# Annotated walk-through: a nanobody against the HPt domain-containing protein from Eubacteriales

The target is an HPt domain-containing protein from Eubacteriales; the binder is a nanobody.

Target sequence: MVDEKRLEAAGIDYKIAMERFGDNEEIFEKFLYRFADNTHFTDGKKAYEQKDYDGVLKAIHALKGFSGTLAMEEVYQASSAVVDNIRKEEYDKLPQNMEWLEKEYKRVMQIYQDT

Starting nanobody: QVQLQESGGGLVQAGGSLRLSCAASGNIDGQIFSGWYRQAPGKEREFVAGIMWGDFTIYADSVKGRFTISRDNAKNTVYLQMNSLKPEDTAVYYCAVLEVNAGGGGVPLQYWGQGTQVTVSS

A model of the two together, with the target as the first chain:
Amino acid sequence: MVDEKRLEAAGIDYKIAMERFGDNEEIFEKFLYRFADNTHFTDGKKAYEQKDYDGVLKAIHALKGFSGTLAMEEVYQASSAVVDNIRKEEYDKLPQNMEWLEKEYKRVMQIYQDT
Amino acid sequence: QVQLQESGGGLVQAGGSLRLSCAASGNIDGQIFSGWYRQAPGKEREFVAGIMWGDFTIYADSVKGRFTISRDNAKNTVYLQMNSLKPEDTAVYYCAVLEVNAGGGGVPLQYWGQGTQVTVSS
């Protein structure tokens, strides 16, 4: 069982997550552990460094969906902002939102560092 | 607002197969999770299978290896192929879609179909 306090500290809204999964903590944890193996942020960051904005859009849109389902509110909001920047061709705002996204993504990923 | 239309339920003999369909309306971009749940009389609703963008799937242990969830993005339709059906699979099956691009407050926007009856006779 995942520690609720650790989840909240990492930016995961446990109450909202339980509402979405019908209080099925086991299924939520299965999706949460599947998230540990996602490559979406890494793929998006690599595309961003190459100025491949279509690649950023594809990867970060997937991250938005995954984070939204798991109630990772800040990752969801930051990935939404990145997606919006690209769709509206607002590339001057993209670096700030990519930095915000990386910060919140790393915060969530700390839940997987405990052995 | 998302409208969900389930179909494909019915009566089937144990060992048989059914395919459930869930056609969704609305903005597919915001429908990041689709799932099947079931509820037998006198029991709590339980998760059966789910699919996320990127084709990540998760199954309840009781159906793993027998049920397959899939998605046709062009039709905005989610399917549940149910093989090797058992009497304990008898339930009302509900399609659910999670839409998470709605505004603040953190209130979930989960939409449910009206359900389709699956009855597995021994």

Every structure and every binding outcome below was computed by a model, not measured. Numbering runs sequentially along each chain, not by an antibody scheme.

## CDR3 beside the target's Arg20 and Tyr76

The first candidate combined three CDR3 replacements: Asn101 to Tyr, Gly106 to Asp and Pro108 to Val. In the starting design Asn101 only grazed the target's Tyr76, Gly106 had no lasting contact, and Pro108 packed against the target's Glu19 and Arg20. With all three in place, the binder was predicted to underperform the starting design, which remained the current lead. The model could not place the changed residues reliably, so the contacts do not explain the loss or divide it among the three.

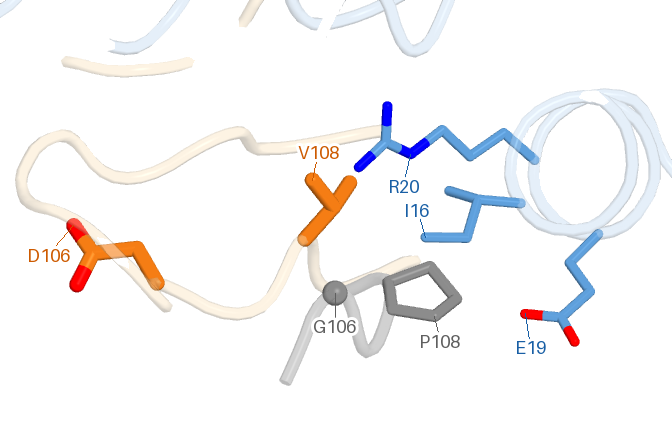
Close-up of Pro108 to Val and Gly106 to Asp: old side chains gray, new ones orange, and the target's Ile16, Glu19 and Arg20 blue. Each close-up shows one of several predicted models, with close polar atoms joined by dashes; the discussion ignores those that don't recur across predictions.

The next candidate carried one replacement, Val107 to Arg, also in CDR3, where the valine had made no steady contact. With Val107 to Arg, predicted binding improved, and this became the current lead. Arg107 came loosely near the target's Ile16, Glu73 and Tyr76. Elsewhere, the side chain of the binder's Tyr37 gained a hydrogen bond to the backbone of the target's Arg20. A likely reason for the gain is that a positive side chain suits the neighborhood of the acidic Glu73.

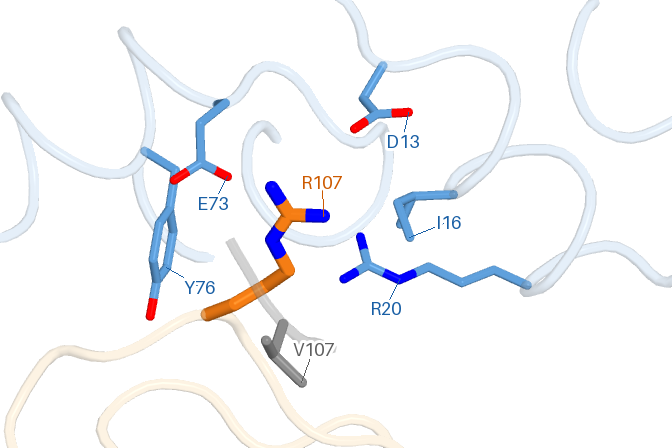
Close-up of Val107 to Arg, the old binder laid onto the new pose, with the target's Asp13, Ile16, Arg20, Glu73 and Tyr76.

## CDR1 and CDR2 around the target's Phe31

Two replacements came next: Gln31 to Ile in CDR1 and Met52 to Asn in CDR2. Gln31 had no steady contact, while Met52 packed against the target's Phe31, Phe66 and Thr69. The pair was worth a look, because it was predicted to impair binding, and the lead did not change. Asparagine is more polar than methionine and may suit the two phenylalanines less well, but neither new residue was placed with confidence.

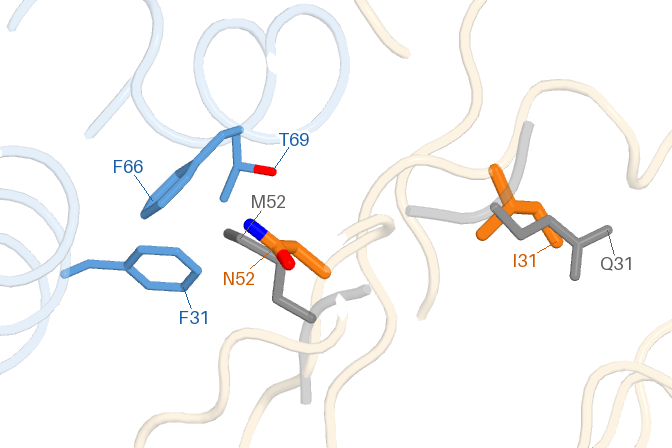
Close-up of Met52 to Asn and Gln31 to Ile, with the target's Phe31, Phe66 and Thr69.

Position 52 was then changed alone, Met52 to Asp, removing the same methionine from the same three target residues. Carrying it, the binder was predicted to be impaired relative to the current lead, which was kept. This loss does belong to position 52, at least in this version of the binder. Its cause stays open, since Asp52 had no dependable placement.

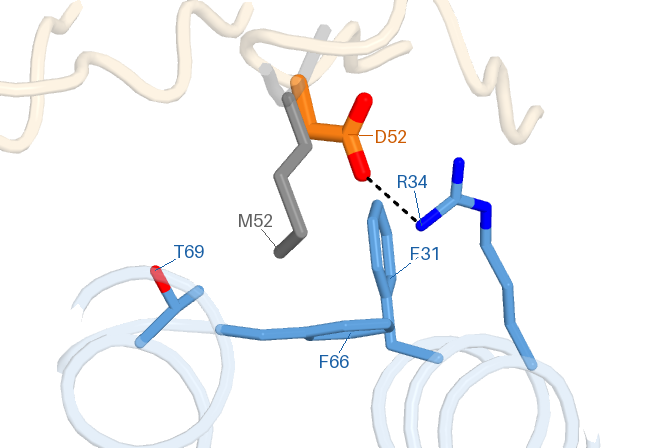
Close-up of Met52 to Asp, with the target's Phe31, Arg34, Phe66 and Thr69.

Phe33 to Leu followed, in CDR1, where the phenylalanine packed against the target's Phe31 and Thr69. In this variant, recognition of the target was predicted to be poorer than in the current lead, so Phe33 stayed. Leu33 still met Thr69 but no longer packed against Phe31, and the binder's Asn101 lost its hydrogen bond to the target's Lys64. Leucine is smaller and lacks an aromatic ring, which probably explains the lost packing.

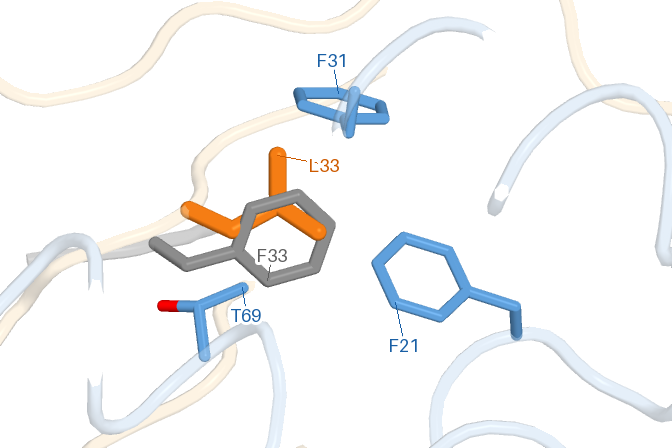
Close-up of Phe33 to Leu, with the target's Phe21, Phe31 and Thr69.

## CDR1 and CDR3 near the target's Lys64 and Tyr76

Another triple candidate joined Gly30 to Asp in CDR1 with Val100 to Asp and Asn101 to Ala in CDR3. Gly30 made no steady contact, Val100 packed against the target's Lys64 and Tyr76, and Asn101 hydrogen-bonded to Lys64. Swapped into the current lead, the three changes were predicted to boost binding, and all were carried forward. Asp100 formed a salt bridge with Lys64 and a hydrogen bond to Tyr76, and the backbone of Ala101 also bonded to Tyr76. Asp30 still touched nothing steadily. The opposite charges of Asp100 and Lys64 offer a plausible reason, though the three effects were not separated.

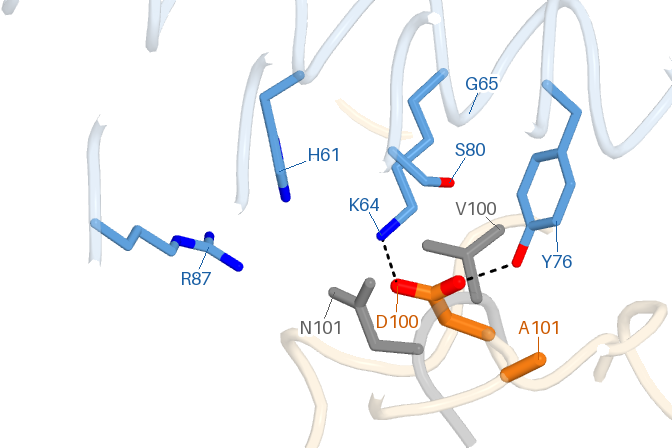
Close-up of Val100 to Asp and Asn101 to Ala, with the target's His61, Lys64, Gly65, Tyr76, Ser80 and Arg87.

Next came Tyr59 to Arg in CDR2 and Ala101 to Lys in CDR3. Tyr59 brushed the target's Ile27 and Lys30; Ala101 held Tyr76 through its backbone. With both in place, the binder was predicted to match the current lead, which was retained. Arg59 merely grazed Ile27 and Lys101 merely grazed Tyr76. Neither side chain had carried much contact, which may be why little changed.

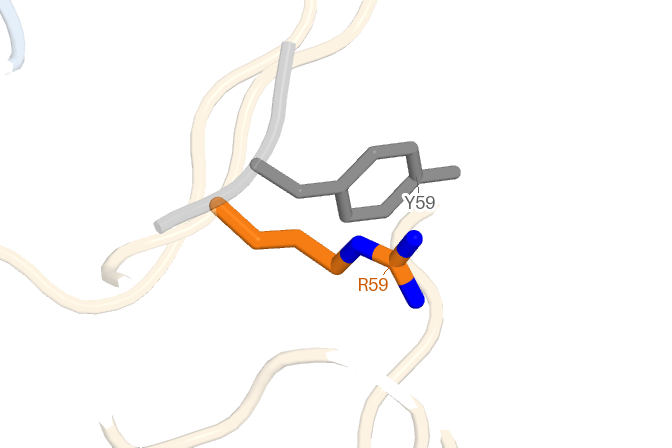
Close-up of Tyr59 to Arg, with no target residue close enough to be drawn.

Gln110 to Leu was tried alone near the end of CDR3, where the glutamine lightly touched the target's Glu19 and Arg20. With this replacement, predicted binding held steady, and the lead kept Gln110. Leu110 made no steady contact, and there had been little to lose.

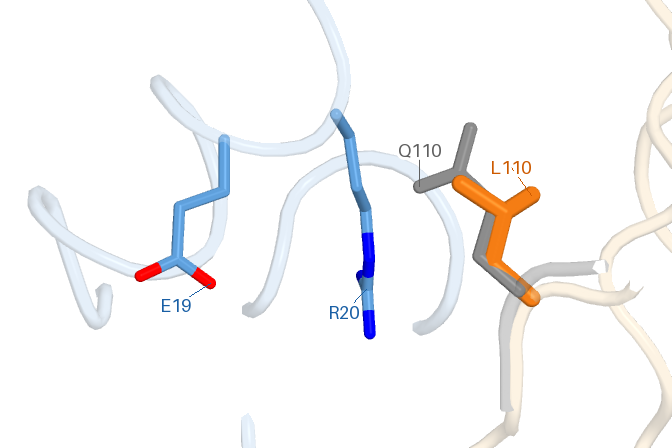
Close-up of Gln110 to Leu, with the target's Glu19 and Arg20.

## CDR3 with its CDR1 and CDR2 neighbors

The following candidate held Leu98 to Ile, Asp100 to Tyr and Gln110 to Glu, all in CDR3. Leu98 packed against the target's Arg20 and Thr69, Asp100 had its salt bridge to Lys64 and hydrogen bond to Tyr76, and Gln110 made only light contact. This trio was worth a look, because it was predicted to impair binding severely; the lead stood. The binder shifted on the target. Ile98 kept Arg20 but lost Thr69, Tyr100 moved to Arg20 and Gly68, and Glu110 touched nothing steadily. Losing the charge pairing with Lys64 probably hurt, but the shares cannot be separated.

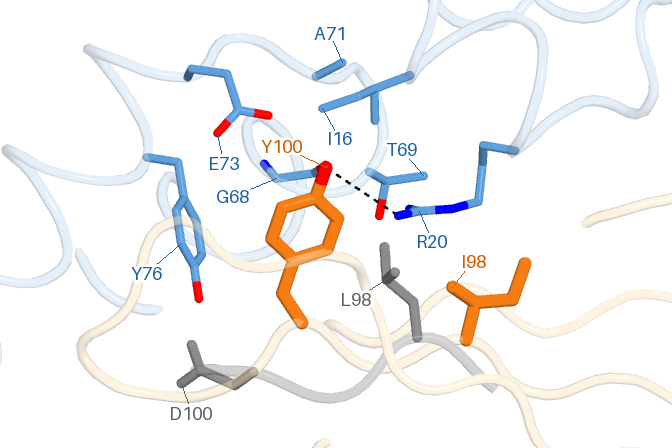
Close-up of Asp100 to Tyr and Leu98 to Ile, with the target's Ile16, Arg20, Gly68, Thr69, Ala71, Glu73 and Tyr76.

Phe56 to Met in CDR2 was then joined with Leu98 to Gly and Gly106 to Thr in CDR3. Phe56 packed against the target's Phe31, Arg34 and Phe66, Leu98 against Arg20 and Thr69, and the backbone of Gly106 bonded to Gln77. Carrying these, the binder was predicted to be far worse than the current lead, which was unchanged. Met56 kept all three contacts, and Thr106 gained a hydrogen bond to Glu73, but Gly98 touched nothing and the pose shifted. The missing side chain at 98 is one plausible cause.

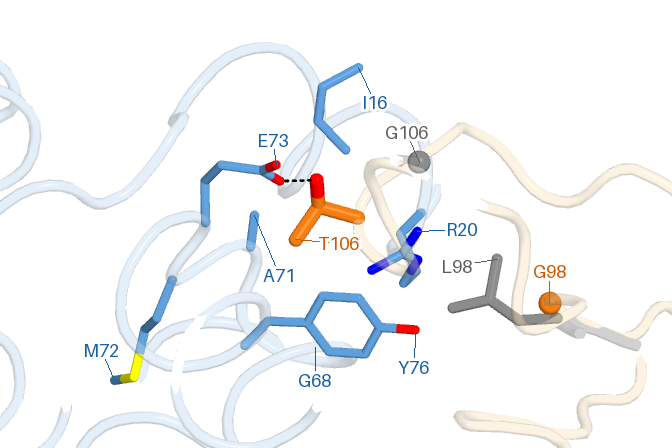
Close-up of Gly106 to Thr and Leu98 to Gly, the old binder laid onto the new pose, with the target's Ile16, Arg20, Gly68, Ala71, Met72, Glu73 and Tyr76.

Another candidate paired Ile32 to Gln in CDR1 with Leu98 to Trp and Gly105 to Leu in CDR3. Ile32 packed against the target's Gly65 and Gly68, Leu98 against Arg20 and Thr69, and Gly105 grazed Gln77. In this variant, recognition was predicted to be poorer than in the current lead, so none was adopted. Gln32 only skimmed Lys64 and Gly65, while Trp98 and Leu105 kept their predecessors' contacts. Polar glutamine may suit the packing role at 32 poorly.

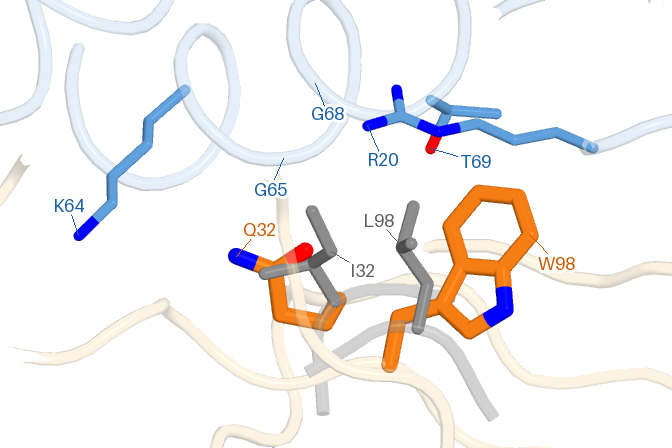
Close-up of Ile32 to Gln and Leu98 to Trp, with the target's Arg20, Lys64, Gly65, Gly68 and Thr69.

Phe56 to Lys and Ile58 to His, both in CDR2, were combined with Ala101 to Glu in CDR3. Phe56 packed against the target's Phe31, Arg34 and Phe66, Ile58 against Lys30 and Phe31, and Ala101 held Tyr76 by its backbone. Swapped into the current lead, the set was predicted to impair binding greatly, and was dropped. Lys56 lost all steady contact, although His58 gained a hydrogen bond to Arg34. A positive lysine is an unlikely substitute for an aromatic ring beside Arg34.

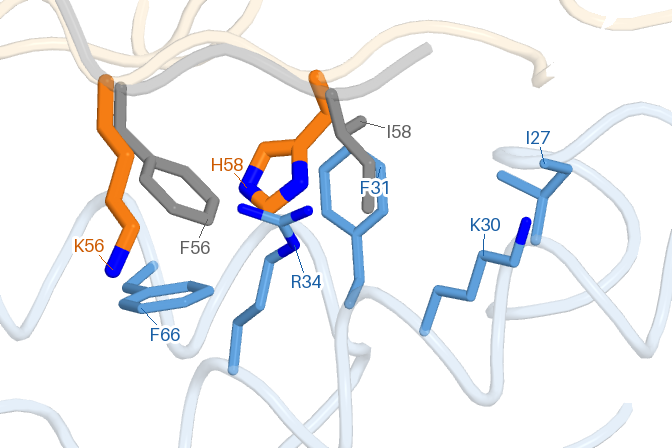
Close-up of Ile58 to His and Phe56 to Lys, with the target's Ile27, Lys30, Phe31, Arg34 and Phe66.

Leu98 to Trp returned by itself, again replacing the leucine on Arg20 and Thr69. With it in place, the binder was predicted to underperform the current lead by a wide margin, and Leu98 stayed. Trp98 met the same two residues, while Ala101 lost its backbone bond to Tyr76. Tryptophan's extra bulk may fit poorly here, though the contacts alone do not account for so large a drop.

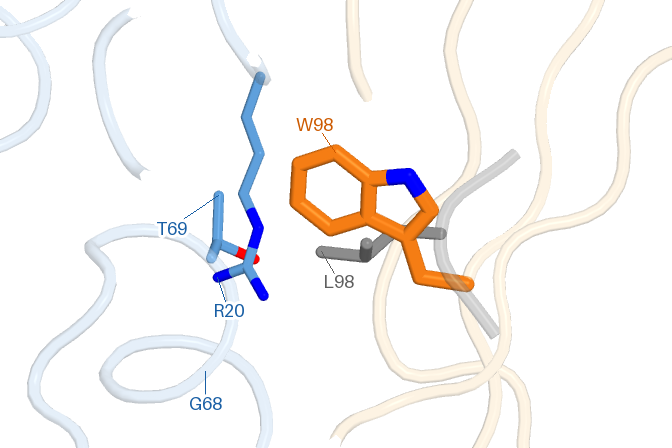
Close-up of Leu98 to Trp, with the target's Arg20, Gly68 and Thr69.

Two more CDR3 replacements were Gly106 to Leu and Gln110 to Phe. Gly106 contributed a backbone hydrogen bond to the target's Gln77, and Gln110 barely reached Glu19 and Arg20. With both, predicted binding held steady, and the lead was not replaced. Leu106 preserved the backbone bond, a likely reason the change was tolerated, and Phe110 packed against Arg20 without visible benefit.

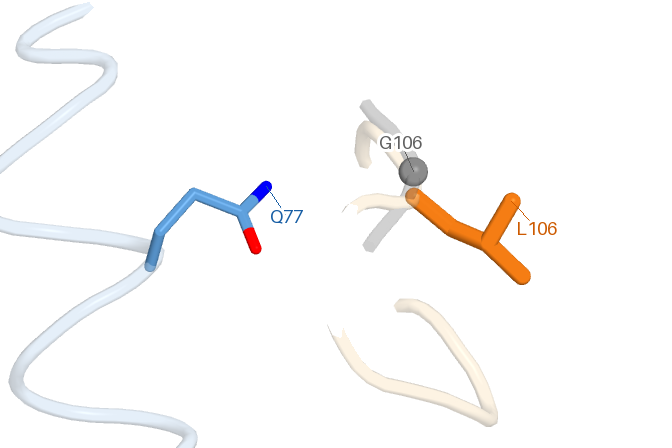
Close-up of Gly106 to Leu, with the target's Gln77.

Ile32 to Val in CDR1, Thr57 to Val in CDR2 and Pro108 to Glu in CDR3 were tried together. Ile32 packed against the target's Gly65 and Gly68, Thr57 brushed Arg34, and Pro108 packed against Tyr76. The combination was worth a look, because it was predicted to impair binding badly; the lead held. Val32 lost Gly68, Val57 lost its light contact, and Glu108 sat close to the target's Glu73. Repulsion between those two acids is a reasonable suspect.

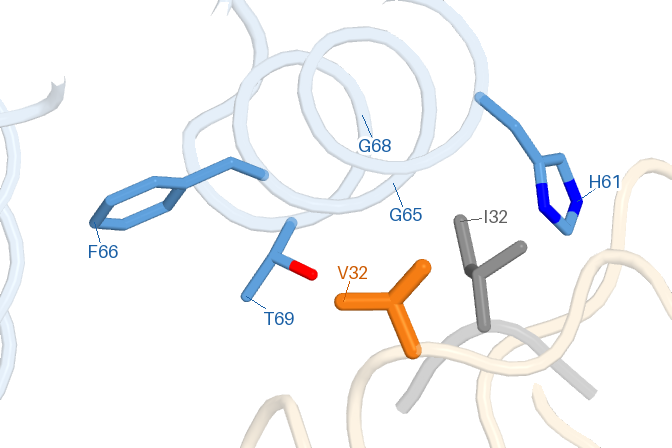
Close-up of Ile32 to Val, with the target's His61, Gly65, Phe66, Gly68 and Thr69.

## CDR2 across the target's Phe31 helix

Two CDR2 replacements followed: Trp53 to Glu and Ile58 to Ala. Trp53 packed against the target's His61 and Gly65, and Ile58 against Lys30 and Phe31. Carrying both, the binder was predicted to be improved over the current lead, and it took that place. Glu53 hydrogen-bonded to His40, and Ala58 packed against Ile27 and Phe31. The smaller alanine may sit more easily there, but the two contributions were not isolated.

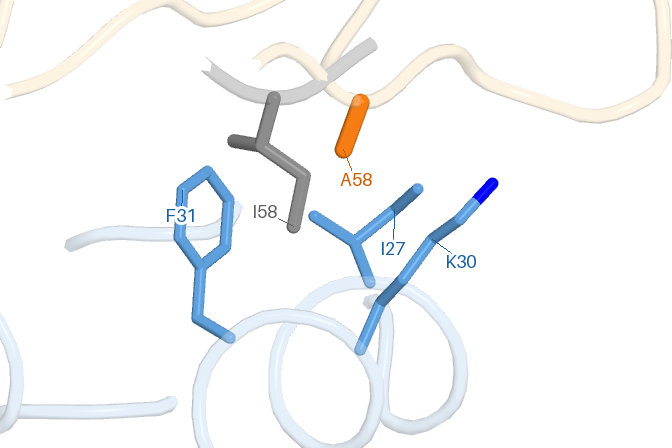
Close-up of Ile58 to Ala, with the target's Ile27, Lys30 and Phe31.

Met52 to Asp then reappeared, now with Gly106 to Glu and Gln110 to Leu in CDR3. Met52 packed against the target's Phe31, Phe66 and Thr69, Gly106 held Gln77 by its backbone, and Gln110 grazed Arg20. In this variant, recognition was predicted to be improved over the current lead, and all three were kept. Asp52 formed a salt bridge with Arg34 while still packing against Phe31; Glu106 preserved the backbone bond, and Leu110 still grazed Arg20. Opposite charges at 52 and Arg34 may have helped, but Asp52 had lost when tried alone in an earlier lead, so its value seems to depend on its surroundings.

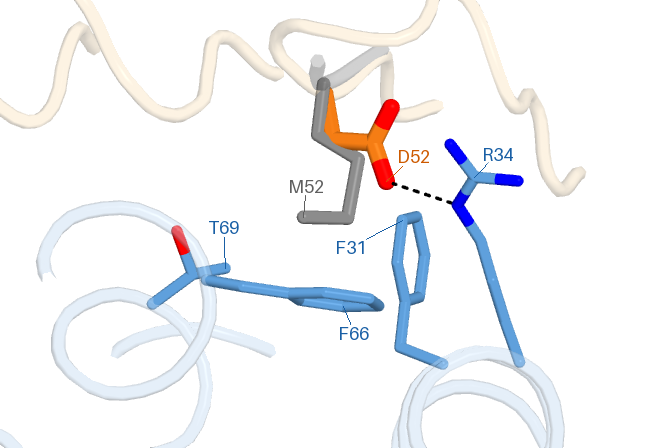
Close-up of Met52 to Asp, with the target's Phe31, Arg34, Phe66 and Thr69.

## The complete interface

This last lead was the best design overall, predicted to bind far better than the starting nanobody, with a confidently modelled interface.

Final nanobody: QVQLQESGGGLVQAGGSLRLSCAASGNIDDQIFSGWYRQAPGKEREFVAGIDEGDFTAYADSVKGRFTISRDNAKNTVYLQMNSLKPEDTAVYYCAVLEDAAGGGERPLLYWGQGTQVTVSS

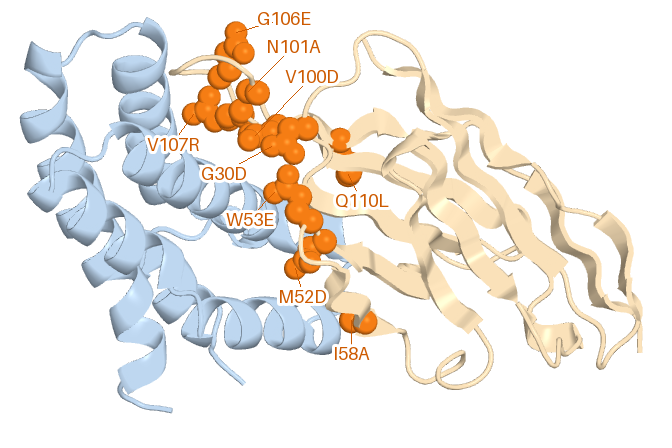
The whole final complex, target pale blue and binder pale orange, with side chains that differ from the start as orange spheres.

## What this target wants from a binder

The predictions favor a hydrophobic core ringed by matched charges. Phe33 has the clearest support in CDR1: leucine alone was worse. Leu98 is the CDR3 counterpart, since tryptophan alone cost a great deal, and isoleucine and glycine appeared only in losing combinations. Ile32 and Phe56 also look worth keeping, though their replacements were never tested singly.

Around that core, the predictions favor an arginine at 107, near the target's Glu73, and an aspartate at 100, facing Lys64; only the arginine was isolated. Aspartate at 52 can pair with Arg34, but its benefit appeared only alongside other changes. Glu53 and Ala58 arrived together, so their credit is shared.

At 101 and 106 the backbone makes the key bonds, and some side chains were tolerated there. Positions 59 and 110 also accepted changes with little predicted effect. What the predictions advise against is trimming or enlarging Leu98, shrinking Phe33 and, more tentatively, placing a lysine at 56 beside Arg34 or an acid at 108 beside Glu73.